# Nanobody designs against the flagellar assembly factor FliW

Target, FliW from Alphaproteobacteria: MKDNNKTRQDTPMVDVAESLKIYEFPTGVPGFPDLKKFYIQKLKDGFYDPLKLMVSVDNPAISFILYPHVNGESLFDKESLCDFAKAYDREQNDVDIYSVVTVREPNGHLHLTTNLKAPIVLDPNCQKGWQHILTSKDSDLAFPLEGLSENFQKVRAQNHS

Starting nanobody, numbered sequentially along the chain: QVQLQESGGGLVQAGGSLRLSCAASGTIISDLPAGWYRQAPGKEREFVATIIPGDRTFYADSVKGRFTISRDNAKNTVYLQMNSLKPEDTAVYYCAVFKFDASRYFGPTAYWGQGTQVTVSS

Predicted structure:
Amino acid sequence: MKDNNKTRQDTPMVDVAESLKIYEFPTGVPGFPDLKKFYIQKLKDGFYDPLKLMVSVDNPAISFILYPHVNGESLFDKESLCDFAKAYDREQNDVDIYSVVTVREPNGHLHLTTNLKAPIVLDPNCQKGWQHILTSKDSDLAFPLEGLSENFQKVRAQNHS
Amino acid sequence: QVQLQESGGGLVQAGGSLRLSCAASGTIISDLPAGWYRQAPGKEREFVATIIPGDRTFYADSVKGRFTISRDNAKNTVYLQMNSLKPEDTAVYYCAVFKFDASRYFGPTAYWGQGTQVTVSS
């Protein structure tokens, strides 16, 4: 997983705003075609690592929990990750790839899933983002994240101000 | 409890200036996204300006170059400086702060002020 922009800016006068890259989504994201600018941050200051939070600049109440897909720690195979990058004329190492996480709490029990049909592809060098819609029948809209569901429950019970 | 109190609205002639203030209590706003939104009669509430963590600012195209969002962390207050006002800027202006609630895990909750009327006469 690539860190959000700390190593990509080399000016010593960079403030916190420069560590929060603003990604432009030319066509928006699903359900929100008019929200085109987003930034990525750690979810609750890293208490929920490796999950990230993608927040709309125009309406910060609209946000998405993201699960990162890196070589060796991805729910997609390497060939798929390469294909996602190629769809936007990039190599895999030039992009950060995520999938959106849904959190549900039926009857008080946390259940996290991630949508593998619509990965998010971010190019941190040019600050562009796309949601890449897959047509494959083999991709799962709601792939369970069982270990993270348990961890999310534990962290919620702790102080995470 | 997060509370936002807006002030600085009023009647102003076209070409004039106003400064809106939004004083926050019940939370520290220095590292939270905050913004200004406006609603004209018969229209939906629209984005005007935001300030995000690290104090980068963003504006709707219709106000770029005329409006400036800022905050004073010592006063826990967000501002909107509005210059070169036009009749089209007439609206109720709302301040919002977006805070991740400890009881929530889906992202920030919006907290809204009551709104302040800005009227720009021709």
């Amino acid at each position: 997983m690539k860190d959000n922009n700390k190593t990509r800016q080399d000016t010593p006068m960079v403030d916190v705003a420069e560590s929060l890259k603003i990604y432009e989504f030319p066509t928006g994201v699903p359900g929100f075609p008019d929200l085109k600018k987003f930034y990525i941050q750690k979810l609750k200051d890293g208490f929920y690592d490796p999950l990230k939070l993608m927040v709309s600049v125009d309406n910060p109440a609209i946000s998405f929990i993201l699960y990162p897909h890196v070589n060796g720690e991805s729910l997609f195979d390497k060939e798929s990750l390469c294909d996602f990058a190629k769809a936007y004329d990039r190599e895999q190492n030039d992009v950060d790839i995520y999938s959106v996480v849904t959190v549900r709490e039926p009857n008080g029990h946390l259940h996290l899933t991630t949508n593998l049909k619509a990965p998010i592809v971010l190019d941190p060098n040019c600050q562009k983002g796309w949601q890449h819609i897959l047509t494959s029948k083999d991709s799962d809209l709601a792939f369970p994240l069982e270990g993270l569901s348990e961890n999310f429950q534990k962290v919620r019970a702790q102080n995470h101000s | 409890q997060v509370q936002l109190q807006e002030s600085g609205g009023g009647l102003v002639q076209a070409g004039g200036s106003l400064r809106l203030s939004c004083a926050a209590s019940g939370t520290i706003i220095s590292d939270l996204p905050a913004g200004w939104y406006r609603q004209a009669p018969g229209k939906e509430r629209e984005f005007v300006a935001t300030i995000i963590p690290g104090d980068r600012t963003f504006y709707a195209d219709s106000v770029k170059g005329r409006f400036t969002i800022s905050r004073d962390n010592a006063k826990n207050t967000v501002y909107l400086q509005m210059n070169s006002l036009k009749p089209e800027d007439t609206a109720v202006y709302y301040c919002a702060v977006f805070k991740f609630d400890a009881s929530r895990y889906f992202g920030p909750t919006a907290y809204w002020g009551q709104g302040t009327q800005v009227t720009v006469s021709s």

All structures were predicted, and each binding outcome was computed from the modelled interface rather than measured.

## CDR3 and the CDR1–CDR2 face

Design 1, p.Ala102Pro, ranked about level with the starting nanobody. In CDR3, Ala102 had only grazed target His160, and the proline just brushed target Lys44. With so little contact either way, the position probably contributed little in this pose. The starting sequence remained the working design.

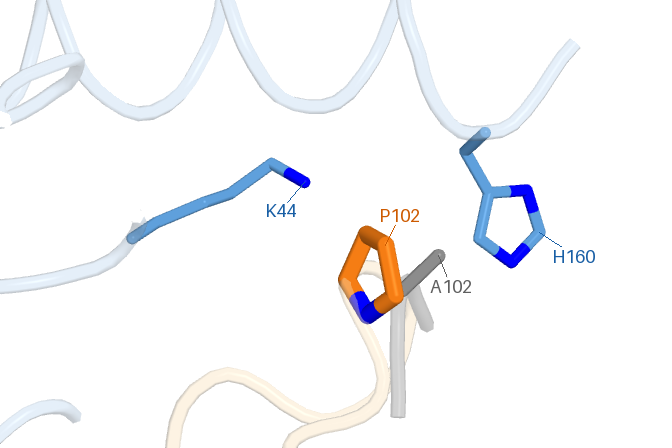
Binder mutation p.Ala102Pro near target Lys44 and His160, with the old side chain in gray, the new one in orange and target residues in blue. Throughout, dashed lines are the polar contacts of just the one model drawn; only those that persist from model to model count as bonds in the text.

Design 2 combined p.Pro33Trp+p.Thr50Leu, and the modelled interaction became much weaker. In CDR1, Pro33 had rested on target Pro60, whereas tryptophan also reached target Tyr39 and Val55. In CDR2, Leu50 lay against target Pro60 but lacked the hydroxyl with which Thr50 could hydrogen-bond to the backbone of target Val57. The pose shifted, and framework Tyr37 lost its hydrogen bond to the backbone of target Asp58. Added bulk may have displaced a close-fitting surface, although the two effects could not be separated. Neither mutation was kept.

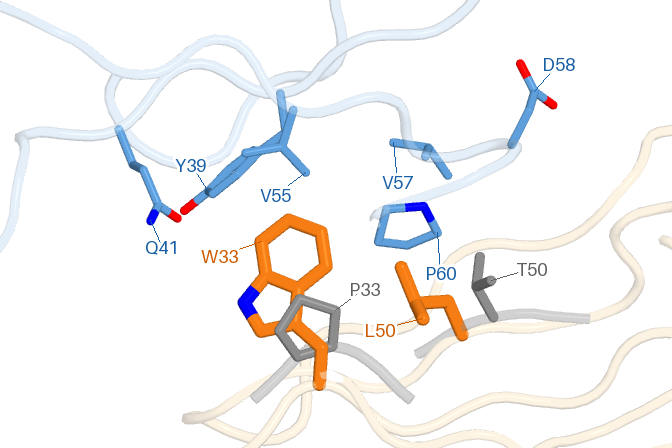
Binder mutations p.Pro33Trp+p.Thr50Leu with target Tyr39, Gln41, Val55, Val57, Asp58 and Pro60.

Design 3, p.Phe58Tyr+p.Phe100Tyr, ranked lower than the working design and was set aside. In CDR2, Tyr58 retained the phenylalanine's contacts with target Ile22 and Val57 and added target Lys37. In CDR3, Tyr100 lay against target Leu43 and Lys44, as Phe100 had. Burying a hydroxyl without a partner can be costly, but the contacts themselves did not explain the decline.

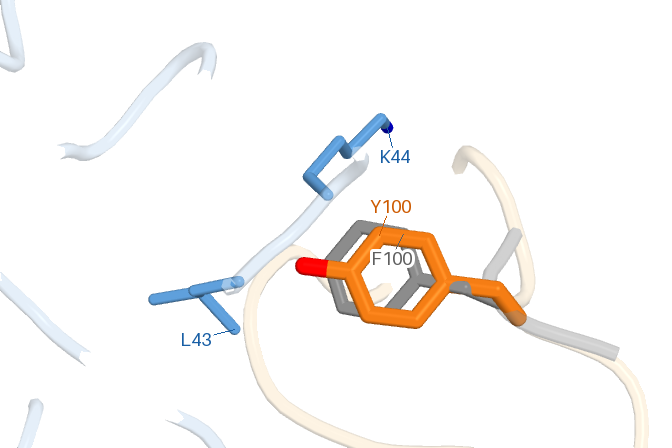
Binder mutation p.Phe100Tyr beside target Leu43 and Lys44.

In design 4, p.Arg56Asn+p.Phe106Leu was predicted to be harmless, though it offered no advantage and was not adopted. CDR2 Arg56 had contacted target Ala17, while asparagine only skimmed target Leu20 and Ile22. CDR3 Phe106 had leaned on target Val103 and hydrogen-bonded through its backbone to target Ser63; leucine kept only a faint touch on Val103. Binder Pro53 settled against target Leu20, which may have offset these losses.

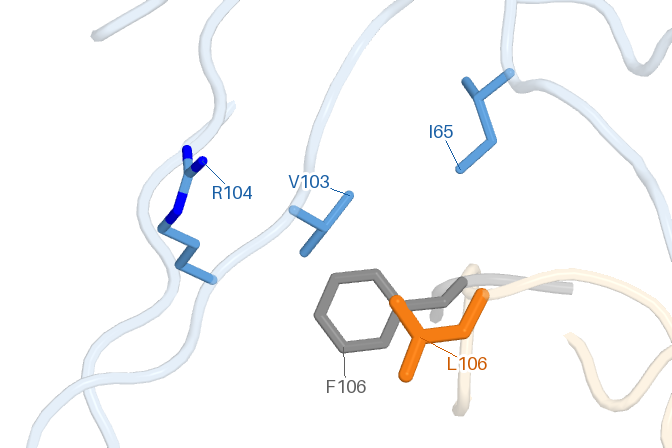
Binder mutation p.Phe106Leu with target Ile65, Val103 and Arg104.

Design 5 carried p.Thr50Val+p.Pro53Asp and ranked far lower. The complex could not be modelled with confidence, so no new contacts could be assigned. Valine resembles threonine in shape but has no hydroxyl to offer the backbone of target Val57. Aspartate introduced a charge where CDR2 Pro53 had lightly touched target Leu20 and Tyr39. Either change could have been responsible, and both were discarded.

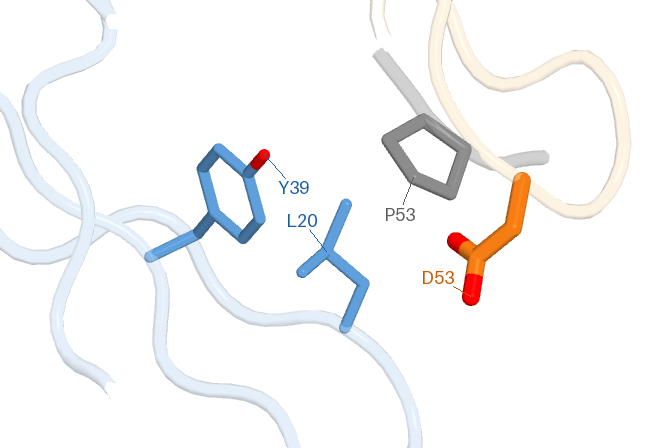
Binder mutation p.Pro53Asp near target Leu20 and Tyr39.

The single mutation in design 6, p.Pro33Met, was predicted to be very harmful and was not retained. The original proline had sat against target Pro60, but methionine yielded no reliable binding pose. Together with the tryptophan in design 2, this suggested that CDR1 needed a compact residue here, or the backbone restraint that proline provides.

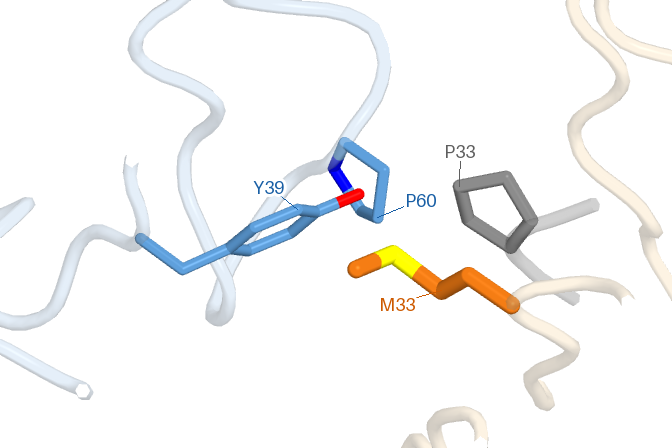
Binder mutation p.Pro33Met beside target Tyr39 and Pro60.

With p.Phe58Tyr+p.Phe100Met, design 7 left the modelled interaction essentially unchanged. Binder Tyr58 again contacted target Ile22, Lys37 and Val57, while Met100 exchanged the phenylalanine's partners, target Leu43 and Lys44, for target Leu53. Because designs 3 and 7 differed only at position 100, the comparison favored methionine over tyrosine there, perhaps because a flexible, nonpolar chain fitted more easily. The starting sequence stayed as the working design.

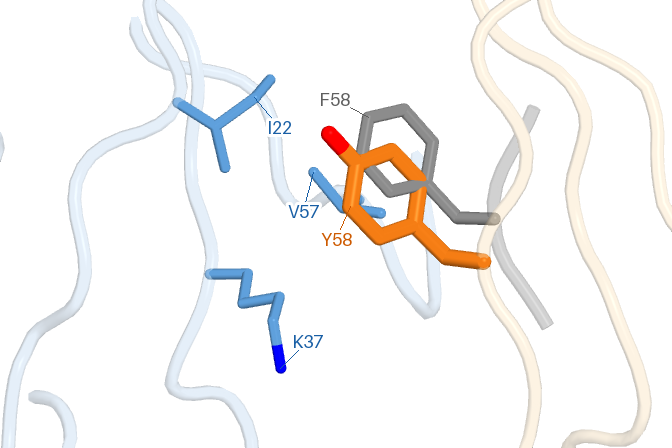
Binder mutation p.Phe58Tyr with target Ile22, Lys37 and Val57.

## The CDR3 tip and supporting contacts

Design 8 introduced p.Tyr105Asn, and the modelled interaction became much stronger. In CDR3, Tyr105 had covered target Val103, Leu110, Phe152 and Arg156, whereas asparagine made no persistent contact. The neighboring binder residue, Phe106, now occupied that patch and also reached target Tyr48, and the backbone of binder Ala102 gained a hydrogen bond to target Arg156. Removing the bulky tyrosine apparently let the loop settle more favorably, with phenylalanine on the largely hydrophobic surface. This became the working design.

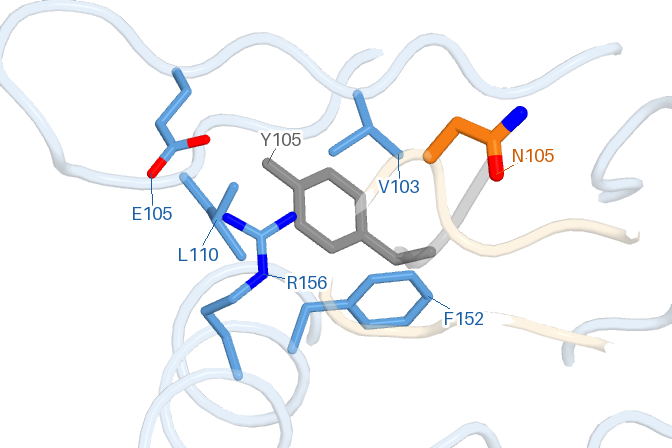
Binder mutation p.Tyr105Asn with target Val103, Glu105, Leu110, Phe152 and Arg156.

Design 9 added p.Gly107Thr and ranked lower, so the mutation was dropped. CDR3 Gly107 had grazed target Ser63, while threonine pressed against target Ile65. Binder Phe106 gained target Leu43 and Ile65 but left Phe152, and the backbone bond from binder Ala102 to target Arg156 gave way to one from binder Asp101 to target Lys44. The branched side chain may have forced a less suitable loop shape despite the new contacts.

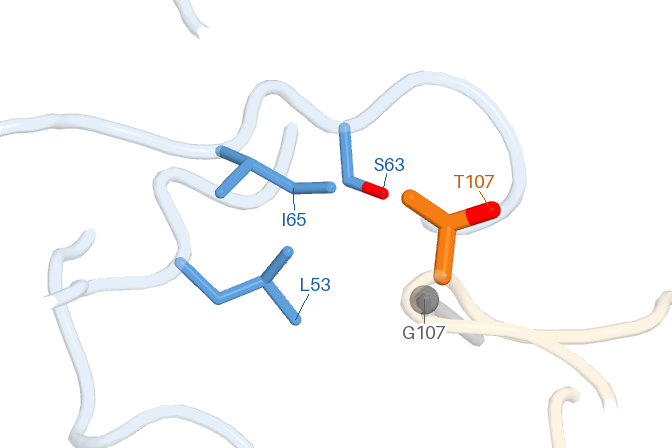
Binder mutation p.Gly107Thr near target Leu53, Ser63 and Ile65.

In design 10, p.Pro53Ser weakened the modelled interaction and was rejected. In the working design, CDR2 Pro53 rested on target Tyr39; serine only brushed target Leu20, and the pose shifted. Binder Arg56 gained a hydrogen bond to the backbone of Leu20, but CDR3 lost contacts with target Leu53 and Phe152 and its backbone bond to target Arg156. Binder Arg104 also came close to the like-charged Arg156. The rigid, nonpolar proline probably helped orient the whole nanobody, a role that aspartate in design 5 would also have filled poorly.

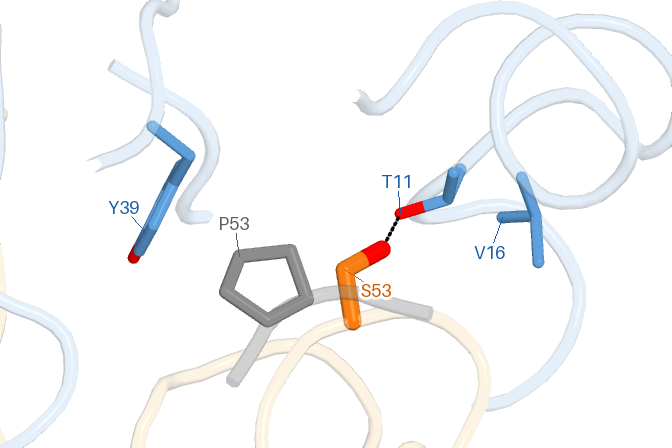
Binder mutation p.Pro53Ser with target Thr11, Val16 and Tyr39.

Design 11, p.Phe98Ile+p.Phe106Val, ranked far below the working design and was not pursued. Within CDR3, Phe98 had covered target Pro60 and Ala61, and Phe106 had spanned target Tyr48, Val103, Leu110, Phe152 and Arg156. No dependable pose emerged with the smaller, branched replacements. Losing both broad aromatic faces plausibly removed too much packing, but the cost could not be apportioned between them.

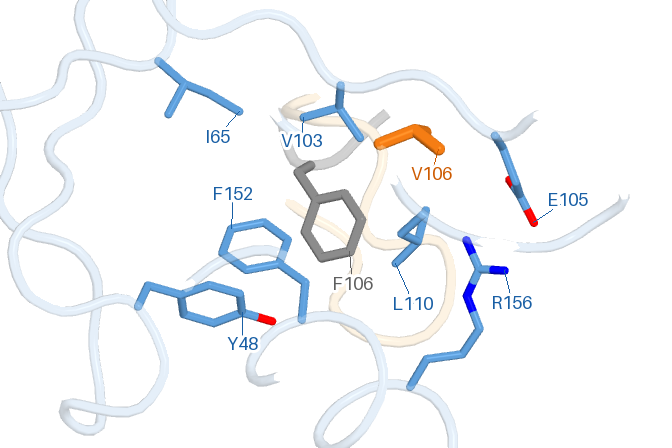
Binder mutation p.Phe106Val with target Tyr48, Ile65, Val103, Glu105, Leu110, Phe152 and Arg156.

For design 12, p.Pro108Ala was predicted to be harmful, and the proline was retained. CDR3 Pro108 had nestled among target Leu53, Val55, Pro60 and Ser63, whereas alanine contacted only target Ala61. The pose moved, and binder Ala102 gained target Tyr48 but lost its backbone bond to target Arg156. The proline ring likely both supplied nonpolar surface and stiffened the loop.

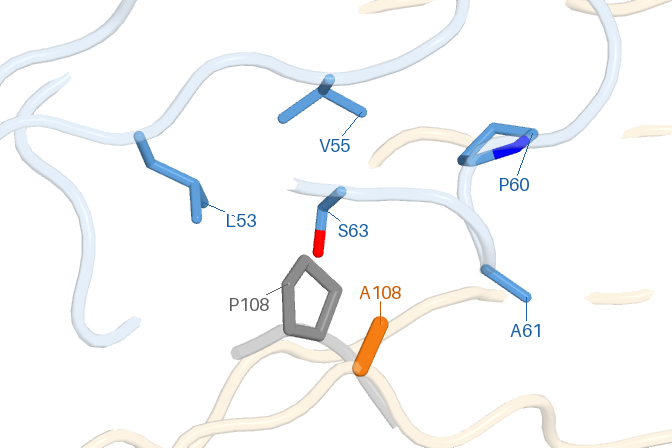
Binder mutation p.Pro108Ala with target Leu53, Val55, Pro60, Ala61 and Ser63.

## CDR3 neighbors of Phe106 and the CDR2 loop

Design 13 paired p.Arg104Lys+p.Gly107Ala and ranked higher. In CDR3, Arg104 and Gly107 had only skimmed target Arg156 and Ser63, respectively, and neither replacement held a lasting contact. The differences lay elsewhere: binder Phe100 gained target Val55 and Pro60, Ala102 traded its bond to target Arg156 for packing on target Tyr48, and Phe106 left target Val103 and Leu110. The benefit therefore seemed to come from loop rearrangement. Alanine may have restrained the backbone without the bulk of threonine, but neither mutation was tested alone. Both were carried into the new working design.

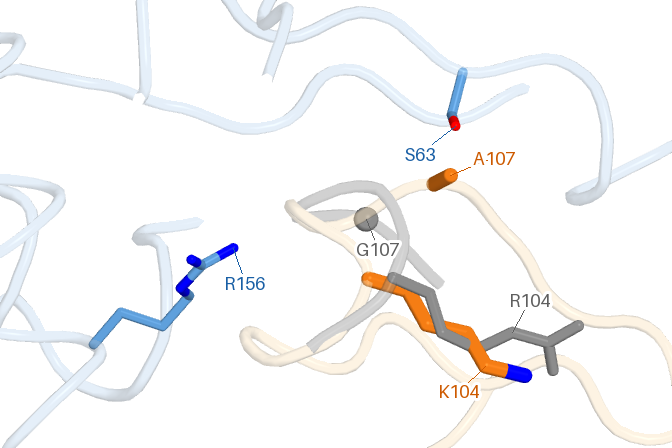
Binder mutations p.Arg104Lys+p.Gly107Ala near target Ser63 and Arg156.

With p.Asn105Arg in design 14, the modelled interaction became far weaker. In the rearranged CDR3 of the working design, Asn105 lay against target Val103 and hydrogen-bonded to target Glu105 and Arg156. Arginine formed no stable contact, the pose shifted, and binder Phe100 withdrew from target Val55 and Pro60. A short, neutral amide can pair with both acidic and basic neighbors, whereas arginine may have been too large, like the original tyrosine, and repelled by Arg156. Asparagine was kept.

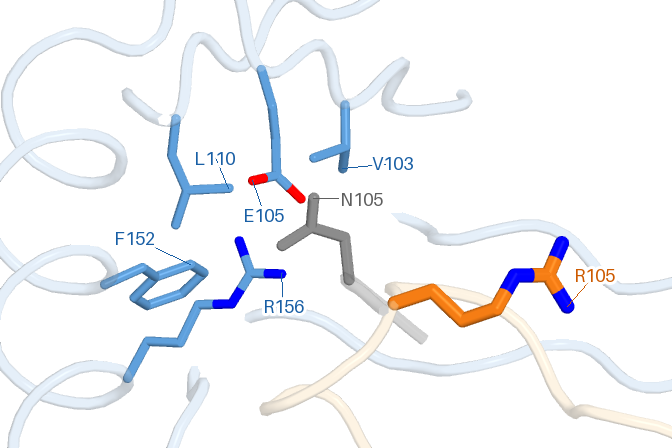
Binder mutation p.Asn105Arg with target Val103, Glu105, Leu110, Phe152 and Arg156.

Design 15, p.Gly54Met+p.Arg56Lys, ranked about the same as the working design and did not replace it. In CDR2, Gly54 had lacked a consistent partner, while methionine reached target Ala17. Lys56 lay against target Leu20, where arginine had only grazed Leu20 and Ile22. Extra packing at this edge of the interface brought no evident benefit.

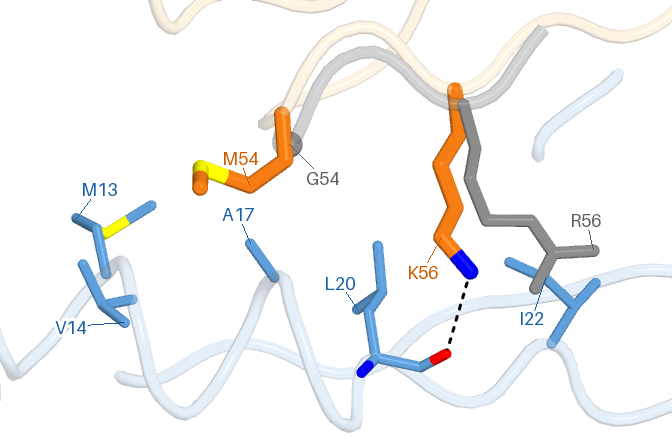
Binder mutations p.Gly54Met+p.Arg56Lys with target Met13, Val14, Ala17, Leu20 and Ile22.

In design 16, p.Thr50Asn+p.Phe106Val was predicted to be severely harmful, and neither mutation was adopted. CDR2 Thr50 had hydrogen-bonded to the backbone of target Val57, and CDR3 Phe106 had contacted target Leu43, Lys44, Tyr48 and Phe152. The variant could not be confidently placed on FliW. Asparagine may have lacked the geometry for threonine's bond, and valine may have been too short for the phenylalanine's site, but their effects were not separable.

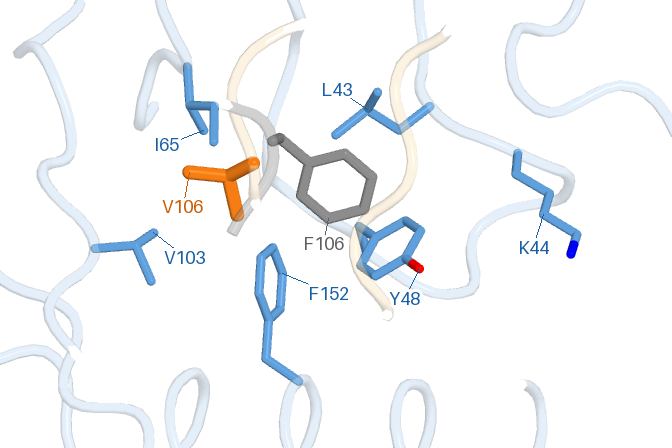
Binder mutation p.Phe106Val with target Leu43, Lys44, Tyr48, Ile65, Val103 and Phe152.

## The interface as a whole

Design 13 was the best overall. It carried p.Arg104Lys+p.Tyr105Asn+p.Gly107Ala, ranked far above the starting nanobody and had a confidently predicted interface.

Final nanobody: QVQLQESGGGLVQAGGSLRLSCAASGTIISDLPAGWYRQAPGKEREFVATIIPGDRTFYADSVKGRFTISRDNAKNTVYLQMNSLKPEDTAVYYCAVFKFDASKNFAPTAYWGQGTQVTVSS

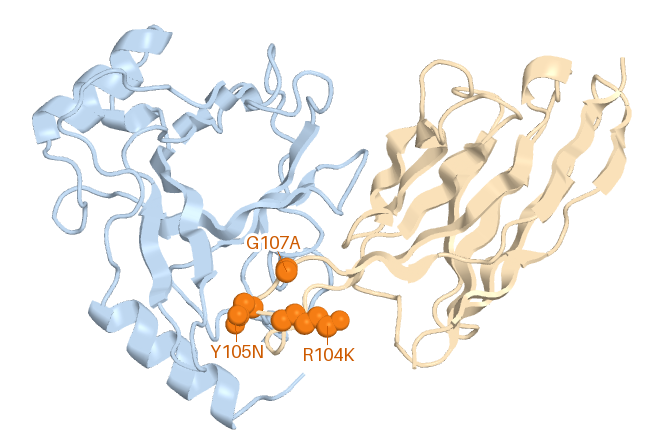
The final complex, with FliW in pale blue, the nanobody in pale orange and the side chains that differ from the start as orange spheres.

The predictions favored a close fit along target Val57 to Ala61. Binder Thr50 and Tyr37 supplied hydrogen bonds to the target backbone, while Phe47, Phe58, Phe98, Pro33 and Pro108 supplied nonpolar packing. Binder Ile52 and Pro53 covered target Tyr39. Replacing Pro33, Pro53 or Pro108 alone lowered the rank, and every design that replaced Thr50 ranked far lower, although always with a second mutation.

At the CDR3 tip, the models preferred a small, neutral, polar residue at binder position 105, beside target Glu105 and Arg156, followed by phenylalanine against target Tyr48 and Phe152. Leucine at binder position 106 was tolerated in a paired mutation while Tyr105 was still present, but both later designs with valine there fared poorly. Binder position 100 suited a nonpolar side chain, and position 107 suited glycine or alanine, the latter tested only with Lys104. The predictions argued against long or bulky residues at binder positions 33 and 105, polar replacements at 53 and threonine at 107, and gave no evident reward for extra contacts from positions 54 and 56.